The antibody Fv in this study covers a charged surface of an OmpR/PhoB-type domain-containing protein, where a helix, adjoining loops and short strands present arginines, acidic side chains and a small hydrophobic patch.

Target sequence: MAARELCNTSARIQLTAIESLLINTLALSTERICSKQELIAGINKDPVAYSGLEMCLSRLQSKFRAAFDERLFRSVRNRGYCLVQDLKITH

Starting design: VH: QVQLVQSGAEVKKPGSSVKVSCKASGYSFRRYLIHWVRQAPGQGLEWMGVIIPFIGDPDYNQRFKGRVTITADESTSTAYMELSSLRSEDTAVYYCARNPLYKDYIDYWGQGTLVTVSS VL: DIVMTQTPLSLSVTPGQPASISCRSSRSPLEPDHKTRLHWYLQKPGQSPQLLIYKVPKRFIGVPDRFSGSGSGTDFTLKISRVEAEDVGVYYCSQGDDDFSTFGQGTKLEIK

Predicted structure:
Amino acid sequence: MAARELCNTSARIQLTAIESLLINTLALSTERICSKQELIAGINKDPVAYSGLEMCLSRLQSKFRAAFDERLFRSVRNRGYCLVQDLKITH
Amino acid sequence: QVQLVQSGAEVKKPGSSVKVSCKASGYSFRRYLIHWVRQAPGQGLEWMGVIIPFIGDPDYNQRFKGRVTITADESTSTAYMELSSLRSEDTAVYYCARNPLYKDYIDYWGQGTLVTVSS
Amino acid sequence: DIVMTQTPLSLSVTPGQPASISCRSSRSPLEPDHKTRLHWYLQKPGQSPQLLIYKVPKRFIGVPDRFSGSGSGTDFTLKISRVEAEDVGVYYCSQGDDDFSTFGQGTKLEIK
Repeated sequence: MAARELCNTSARIQLTAIESLLINTLALSTERICSKQELIAGINKDPVAYSGLEMCLSRLQSKFRAAFDERLFRSVRNRGYCLVQDLKITH
Repeated sequence: QVQLVQSGAEVKKPGSSVKVSCKASGYSFRRYLIHWVRQAPGQGLEWMGVIIPFIGDPDYNQRFKGRVTITADESTSTAYMELSSLRSEDTAVYYCARNPLYKDYIDYWGQGTLVTVSS
Repeated sequence: DIVMTQTPLSLSVTPGQPASISCRSSRSPLEPDHKTRLHWYLQKPGQSPQLLIYKVPKRFIGVPDRFSGSGSGTDFTLKISRVEAEDVGVYYCSQGDDDFSTFGQGTKLEIK
């Protein structure tokens, strides 16, 4: 079951279904790095046809920064995206 | 206490290479990016590149294209910067600096390594 | 490429007087989350740079409150309300993203 919420002692954010799948795909990957294509596949979309990934990641990053004043992930040239938080997934 | 201890000063001939080391201690090495920044005598700071230690795919300043190689070794908590095809203009102090993985700023700098390129 | 332009490049200040250093970026460091990725560093004579202000206007730990950062868009200012002898050195503004960092040319502050 995908997580719908990220929280700590001072803040909470709600996640969409796509956001939860993105975080889960990153969290379960080796070294928490996924290519763009791997992330699109992880949200059950066609890597050839889907074009919304960068916007979704940008919005999720902004939501996380607004709540926690920290990065959730970093882009990594030629590799994709790296999850930089130690997340606790709640269901 | 946080330390970034760099290798000692070097004197090099034009056309050769130099490899500077940066040994980290007092913190979790993989939780921080390592930047390399140089400073020619009497000049300002020039960013050279950055690495996330456990990923190993650095990003470089285009100005140094093909001449700089940045690496990291988690087992020794040491980052390296190698600059090849040295020119007299590469005479500078070379710094390593750390940046928390989840933040957007450098918070600690090494002591610097003077590299002198002369014929 | 992002160009960071500092003015002045040098200033001499009587101890106890204020100082002001400007930094202009060719690209806004403002993020959609209303945080700014513009930073200030001080390099004292013979030393490595040290962090003063991160994500304007936040002061790094141990930095005296006489240092303040401000600005928006592409124009930023570092102010020292009362300059002390220990404040001499070169001040750099800085901006970066996931795959780069850049610095202004530096502003040398001297006591006269």

Every structure and binding outcome here is a prediction, with no measured affinity behind it. Antibody residues carry the prefix H: or L: and are numbered sequentially along each chain, while target residues have no prefix. The starting design is the first lead.

The first variant combines H:Y102->W and L:K35->R. The tyrosine, in CDR-H3, rests against E70 and makes a backbone hydrogen bond with R71, while the CDR-L1 lysine only grazes D69. The predicted binding call is a gain, and both edits are carried forward. Tryptophan preserves the tyrosine's contacts, and L:R35 forms a salt bridge with D69 and a hydrogen bond to the R65 backbone. Arginine's longer reach may explain the gain, though the pairing prevents assigning credit.

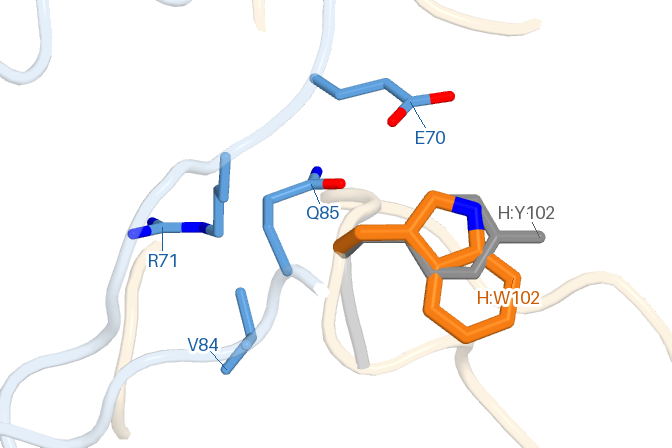
H:Y102->W beside E70, R71, V84 and Q85, with the old side chain gray, the new one orange and target residues blue. Throughout, dashed lines are the polar contacts of just the one model drawn; the discussion ignores those that don't recur across predictions.

Next come H:I55->E and H:D104->G. The CDR-H2 isoleucine lies on I33, V76 and C82, and the CDR-H3 aspartate pairs with R65 and R71. As far as predicted binding goes, the pair is strongly detrimental, and the lead stands. The variant cannot be placed reliably on the target. Putting a charge on the hydrophobic patch and deleting salt bridges are both plausible causes.

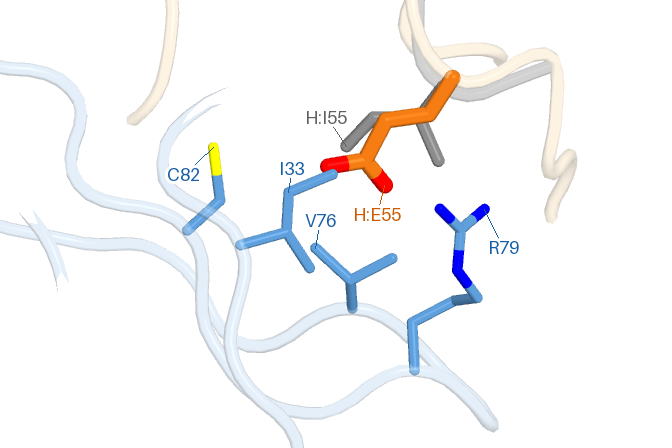
H:I55->E, overlaid on the lead's pose, with I33, V76, R79 and C82.

H:L33->N and H:W102->S replace a CDR-H1 leucine that leans on R74 and the tryptophan against E70. Together they seem to hurt modelled binding badly and are discarded. No dependable pose emerges, perhaps because small polar groups cannot supply the packing surface of the larger side chains.

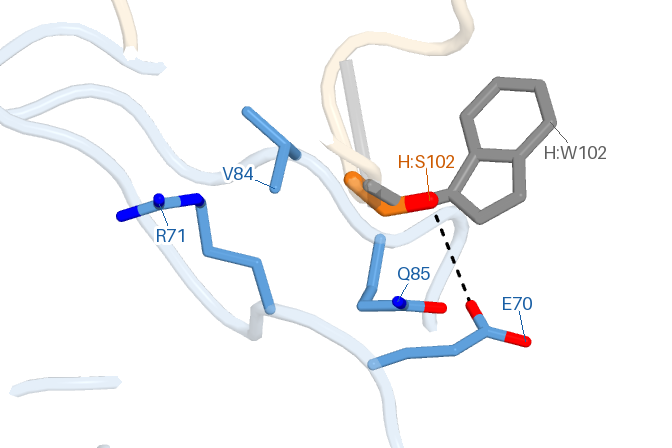
H:W102->S with E70, R71, V84 and Q85.

Consider L:K58->R, at a CDR-L2 lysine paired with D69. It leaves predicted binding about the same and is not adopted. Arginine makes the same salt bridge, so either positive group appears to serve.

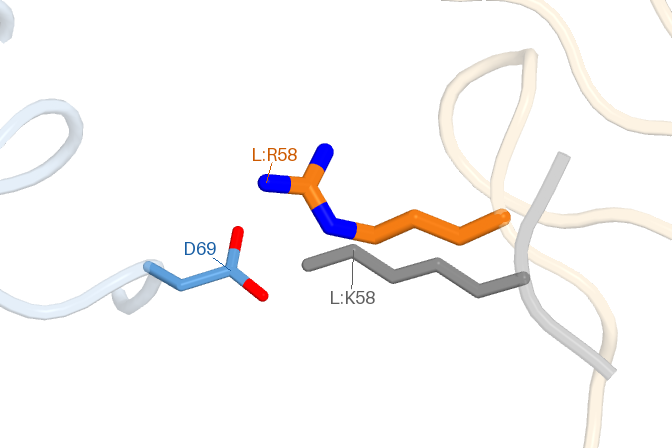
L:K58->R with D69.

H:D57->N and H:K103->Q each remove a charge. In the current lead, the CDR-H2 aspartate packs and pairs with R79, while the CDR-H3 lysine pairs with E70 and bonds to R74 through its backbone. The computed call is a gain, and this variant becomes the lead. H:N57 now hydrogen-bonds to the R77 backbone, H:Q103 keeps the bond to R74, and H:D104 adds a salt bridge with R74. The lost ion pairs may have contributed little, since exposed charges are already well served by water.

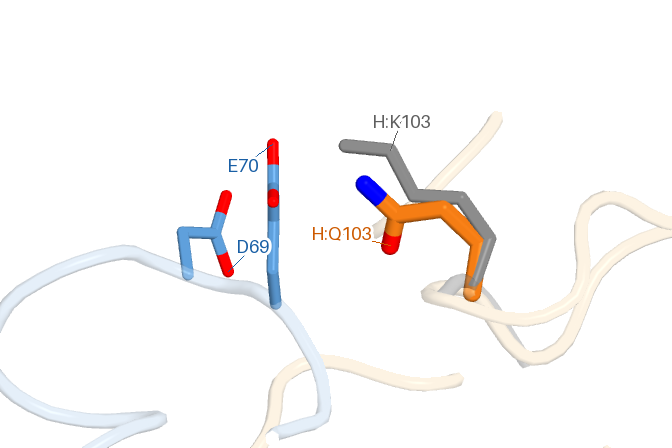
H:K103->Q with D69 and E70.

H:I52->V and H:D59->G shorten two CDR-H2 residues, an isoleucine that brushes V76 and an aspartate salt-bridged to R77. For predicted binding, the combination is detrimental and is dropped. Valine makes no lasting contact, and glycine scarcely reaches R77. The missing salt bridge is a likely cause, although the valine may share responsibility.

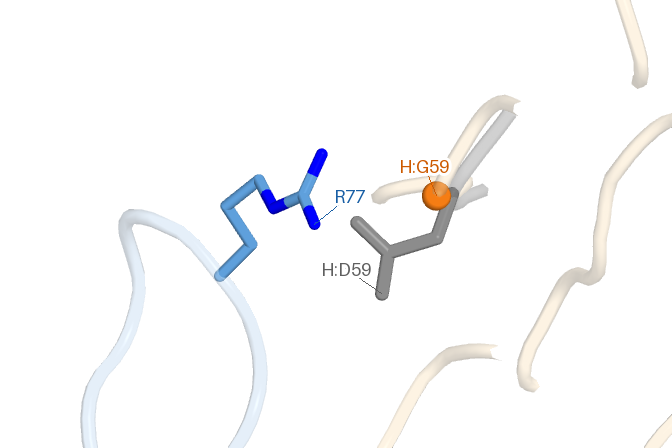
H:D59->G with R77.

H:D59->F changes the same partner of R77, this time alongside H:P100->T, at a CDR-H3 proline lightly touching R74. These edits seem to hurt modelled binding severely, so the lead is unchanged. The complex has no trustworthy pose. Phenylalanine cannot offset the arginine's charge, and losing proline may loosen the loop.

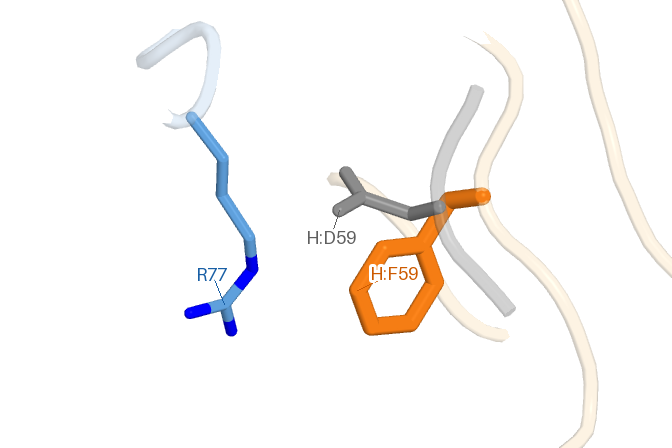
H:D59->F with R77.

Now take H:D59->L with L:D98->T. The heavy-chain aspartate pairs with R77, while the light-chain one, in CDR-L3, pairs with R71 and hydrogen-bonds to S75. The pair is predicted to weaken binding greatly and is set aside. Again the pose is uncertain. Each replacement of H:D59 has accompanied a loss, suggesting that R77 favors an acidic partner, though none isolates the position.

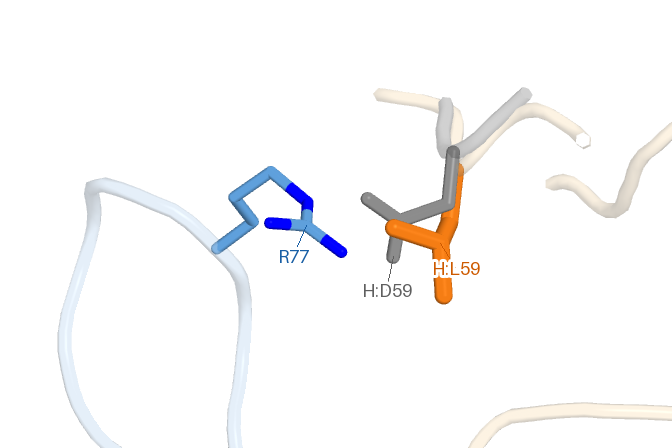
H:D59->L, overlaid on the lead's pose, with R77.

H:N57->Q and H:Q103->L alter residues that hydrogen-bond to the R77 backbone and to R74, respectively. The predicted call is essentially no change, and neither edit is kept. Both bonds survive, although H:I55 loses touch with C82 and L:D97 loses its salt bridge with R71. H:103 reaches R74 through its backbone, which probably explains why leucine is tolerated.

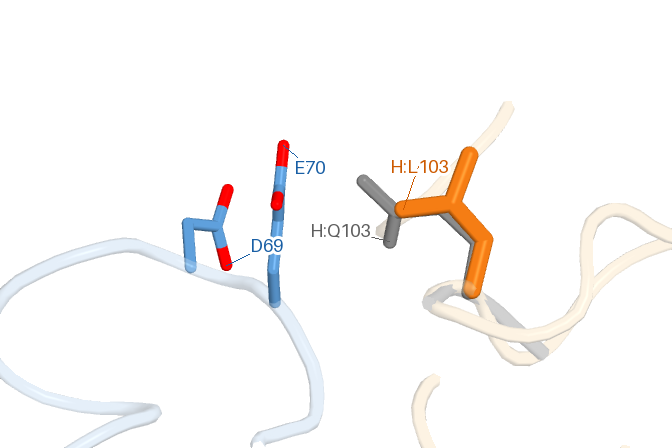
H:Q103->L with D69 and E70.

L:D98->N swaps the carboxylate that contacts R71 and S75 for an amide of similar size. As far as computed binding goes, the edit is beneficial, giving a new lead. Asparagine packs against and hydrogen-bonds to both R71 and S75, bonds to the S75 backbone, and engages R74 through its own backbone. H:Q103 also gains a bond to the D69 backbone. An amide both donates and accepts hydrogen bonds, which may suit this site better than a charge. Threonine, shorter and branched, might not reproduce that arrangement.

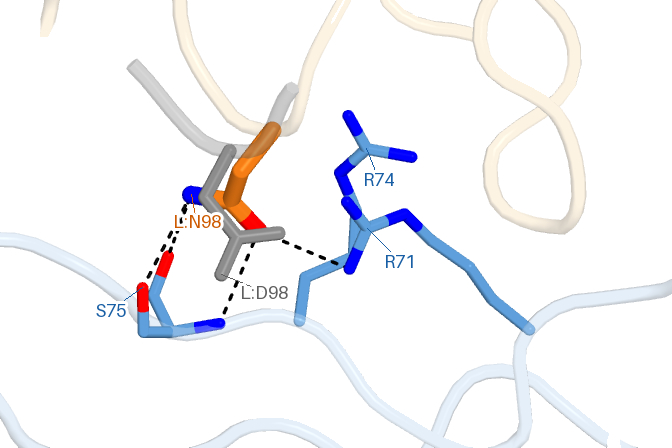
L:D98->N with R71, R74 and S75.

L:D33->N, at a CDR-L1 residue that just reaches A66, is paired with L:K58->R at the salt bridge to D69. The edits seem not to matter for predicted binding, and the lead stays. Both positions keep their contacts. L:E31 gains a salt bridge with R65, without evident benefit.

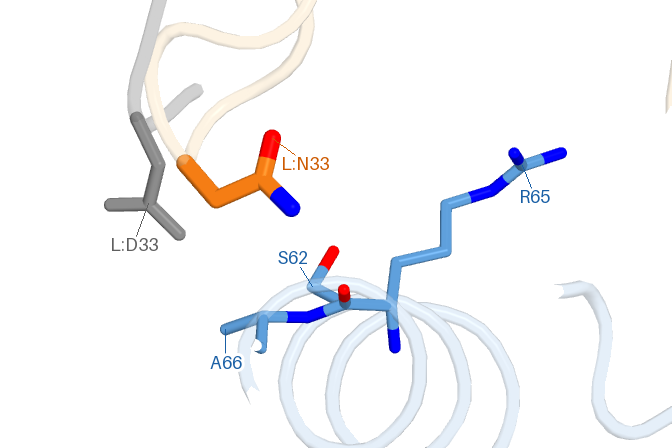
L:D33->N with S62, R65 and A66.

Turn to H:F54->S and H:Q103->R. The CDR-H2 phenylalanine sits against E31 and C82, and the glutamine bonds to the D69 backbone and to R74. Modelled binding falls sharply, and the variant is discarded. Serine makes no persistent contact, while arginine keeps the R74 bond and trades the D69 bond for a salt bridge with E70. Lost aromatic packing is the likelier cause, but the restored positive charge may contribute.

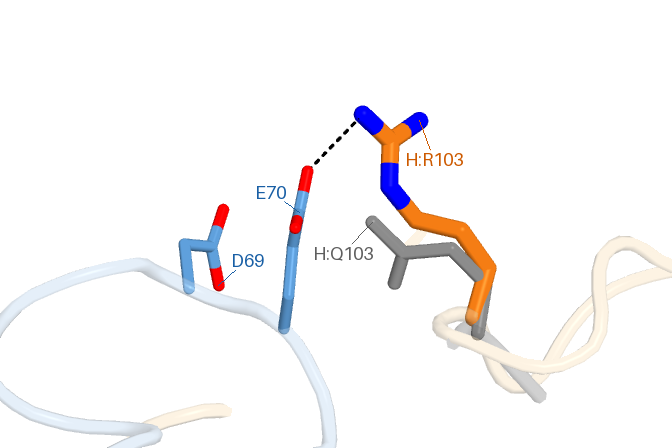
H:Q103->R with D69 and E70.

H:I55->L changes the residue covering I33, V76 and C82, and L:D33->N again changes the one near A66. The computed call is little or no change, so neither is carried forward. Leucine covers the same patch and adds a backbone hydrogen bond to R79, while asparagine bonds to the A66 backbone. The patch appears to accept either aliphatic shape, and the extra bonds bring no clear advantage.

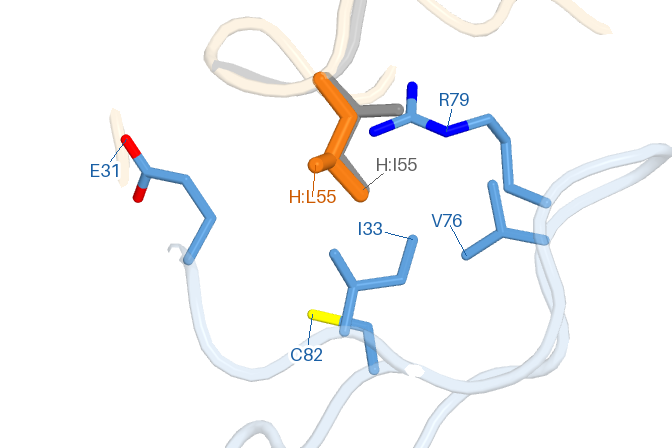
H:I55->L with E31, I33, V76, R79 and C82.

L:P57->S and L:K58->R alter neighbors in CDR-L2, a proline with no regular target contact and the lysine paired with D69. For predicted binding, the combination is detrimental, and the lead remains. Serine also stays clear of the target, arginine keeps the salt bridge, and H:F54 slips off C82. The local contacts do not explain the loss, but the proline may help hold the loop's shape.

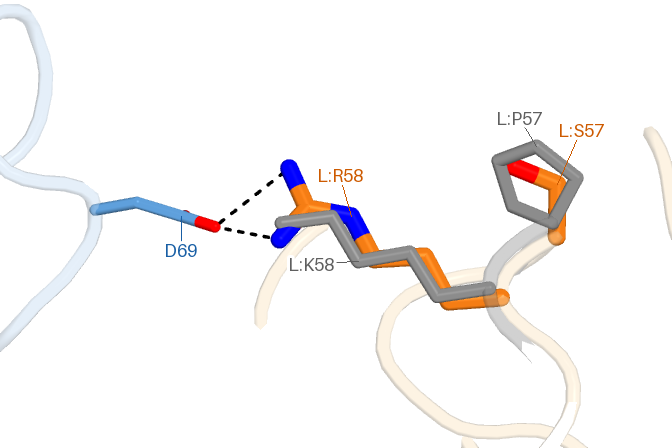
L:P57->S and L:K58->R with D69.

L:K58->R is then made alone on the current lead, again at the lysine paired with D69. It seems not to matter for modelled binding and is left out. The salt bridge persists, and L:K55 gains packing against D69. This result points to L:P57->S as the source of the preceding loss.

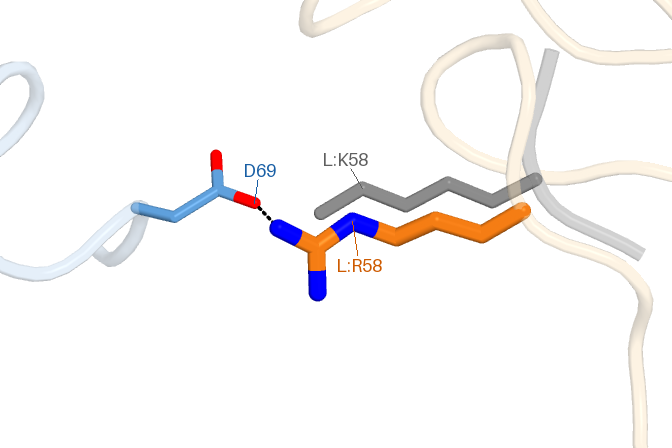
L:K58->R with D69.

The best design overall carries H:D57->N, H:Y102->W, H:K103->Q, L:K35->R and L:D98->N. Its predicted binding is far better than that of the start, with moderate confidence in the modelled interface.

Final design: VH: QVQLVQSGAEVKKPGSSVKVSCKASGYSFRRYLIHWVRQAPGQGLEWMGVIIPFIGNPDYNQRFKGRVTITADESTSTAYMELSSLRSEDTAVYYCARNPLWQDYIDYWGQGTLVTVSS VL: DIVMTQTPLSLSVTPGQPASISCRSSRSPLEPDHRTRLHWYLQKPGQSPQLLIYKVPKRFIGVPDRFSGSGSGTDFTLKISRVEAEDVGVYYCSQGDNDFSTFGQGTKLEIK

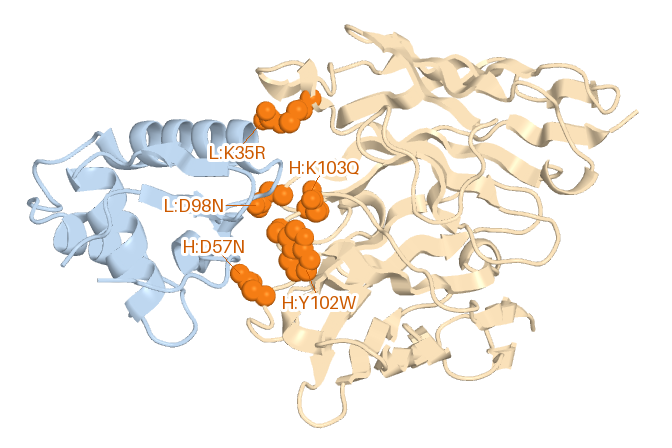
The whole final complex, with the target pale blue, the binder pale orange and side chains that differ from the start as orange spheres.

The predictions favor a binder that combines hydrophobic packing with selectively placed charges. An aromatic at H:54 and isoleucine or leucine at H:55 cover the patch around I33, V76 and C82. H:L33 lies against R74, a large aromatic at H:102 meets E70, and the CDR-H3 backbone bonds to R71 and R74. Acidic side chains suit H:59, facing R77, and H:104, among R65, R71 and R74. Positive groups at L:35, L:55 and L:58 surround D69. Neutral side chains are favored at H:57, H:103 and L:98, with the clearest evidence for asparagine at L:98.

The models argue against charging the hydrophobic patch, shrinking the large packing residues, removing the acids at H:59 and H:104, or replacing the prolines at L:57 and H:100. Most of these cautions rest on paired edits, so the cost of each change alone remains uncertain.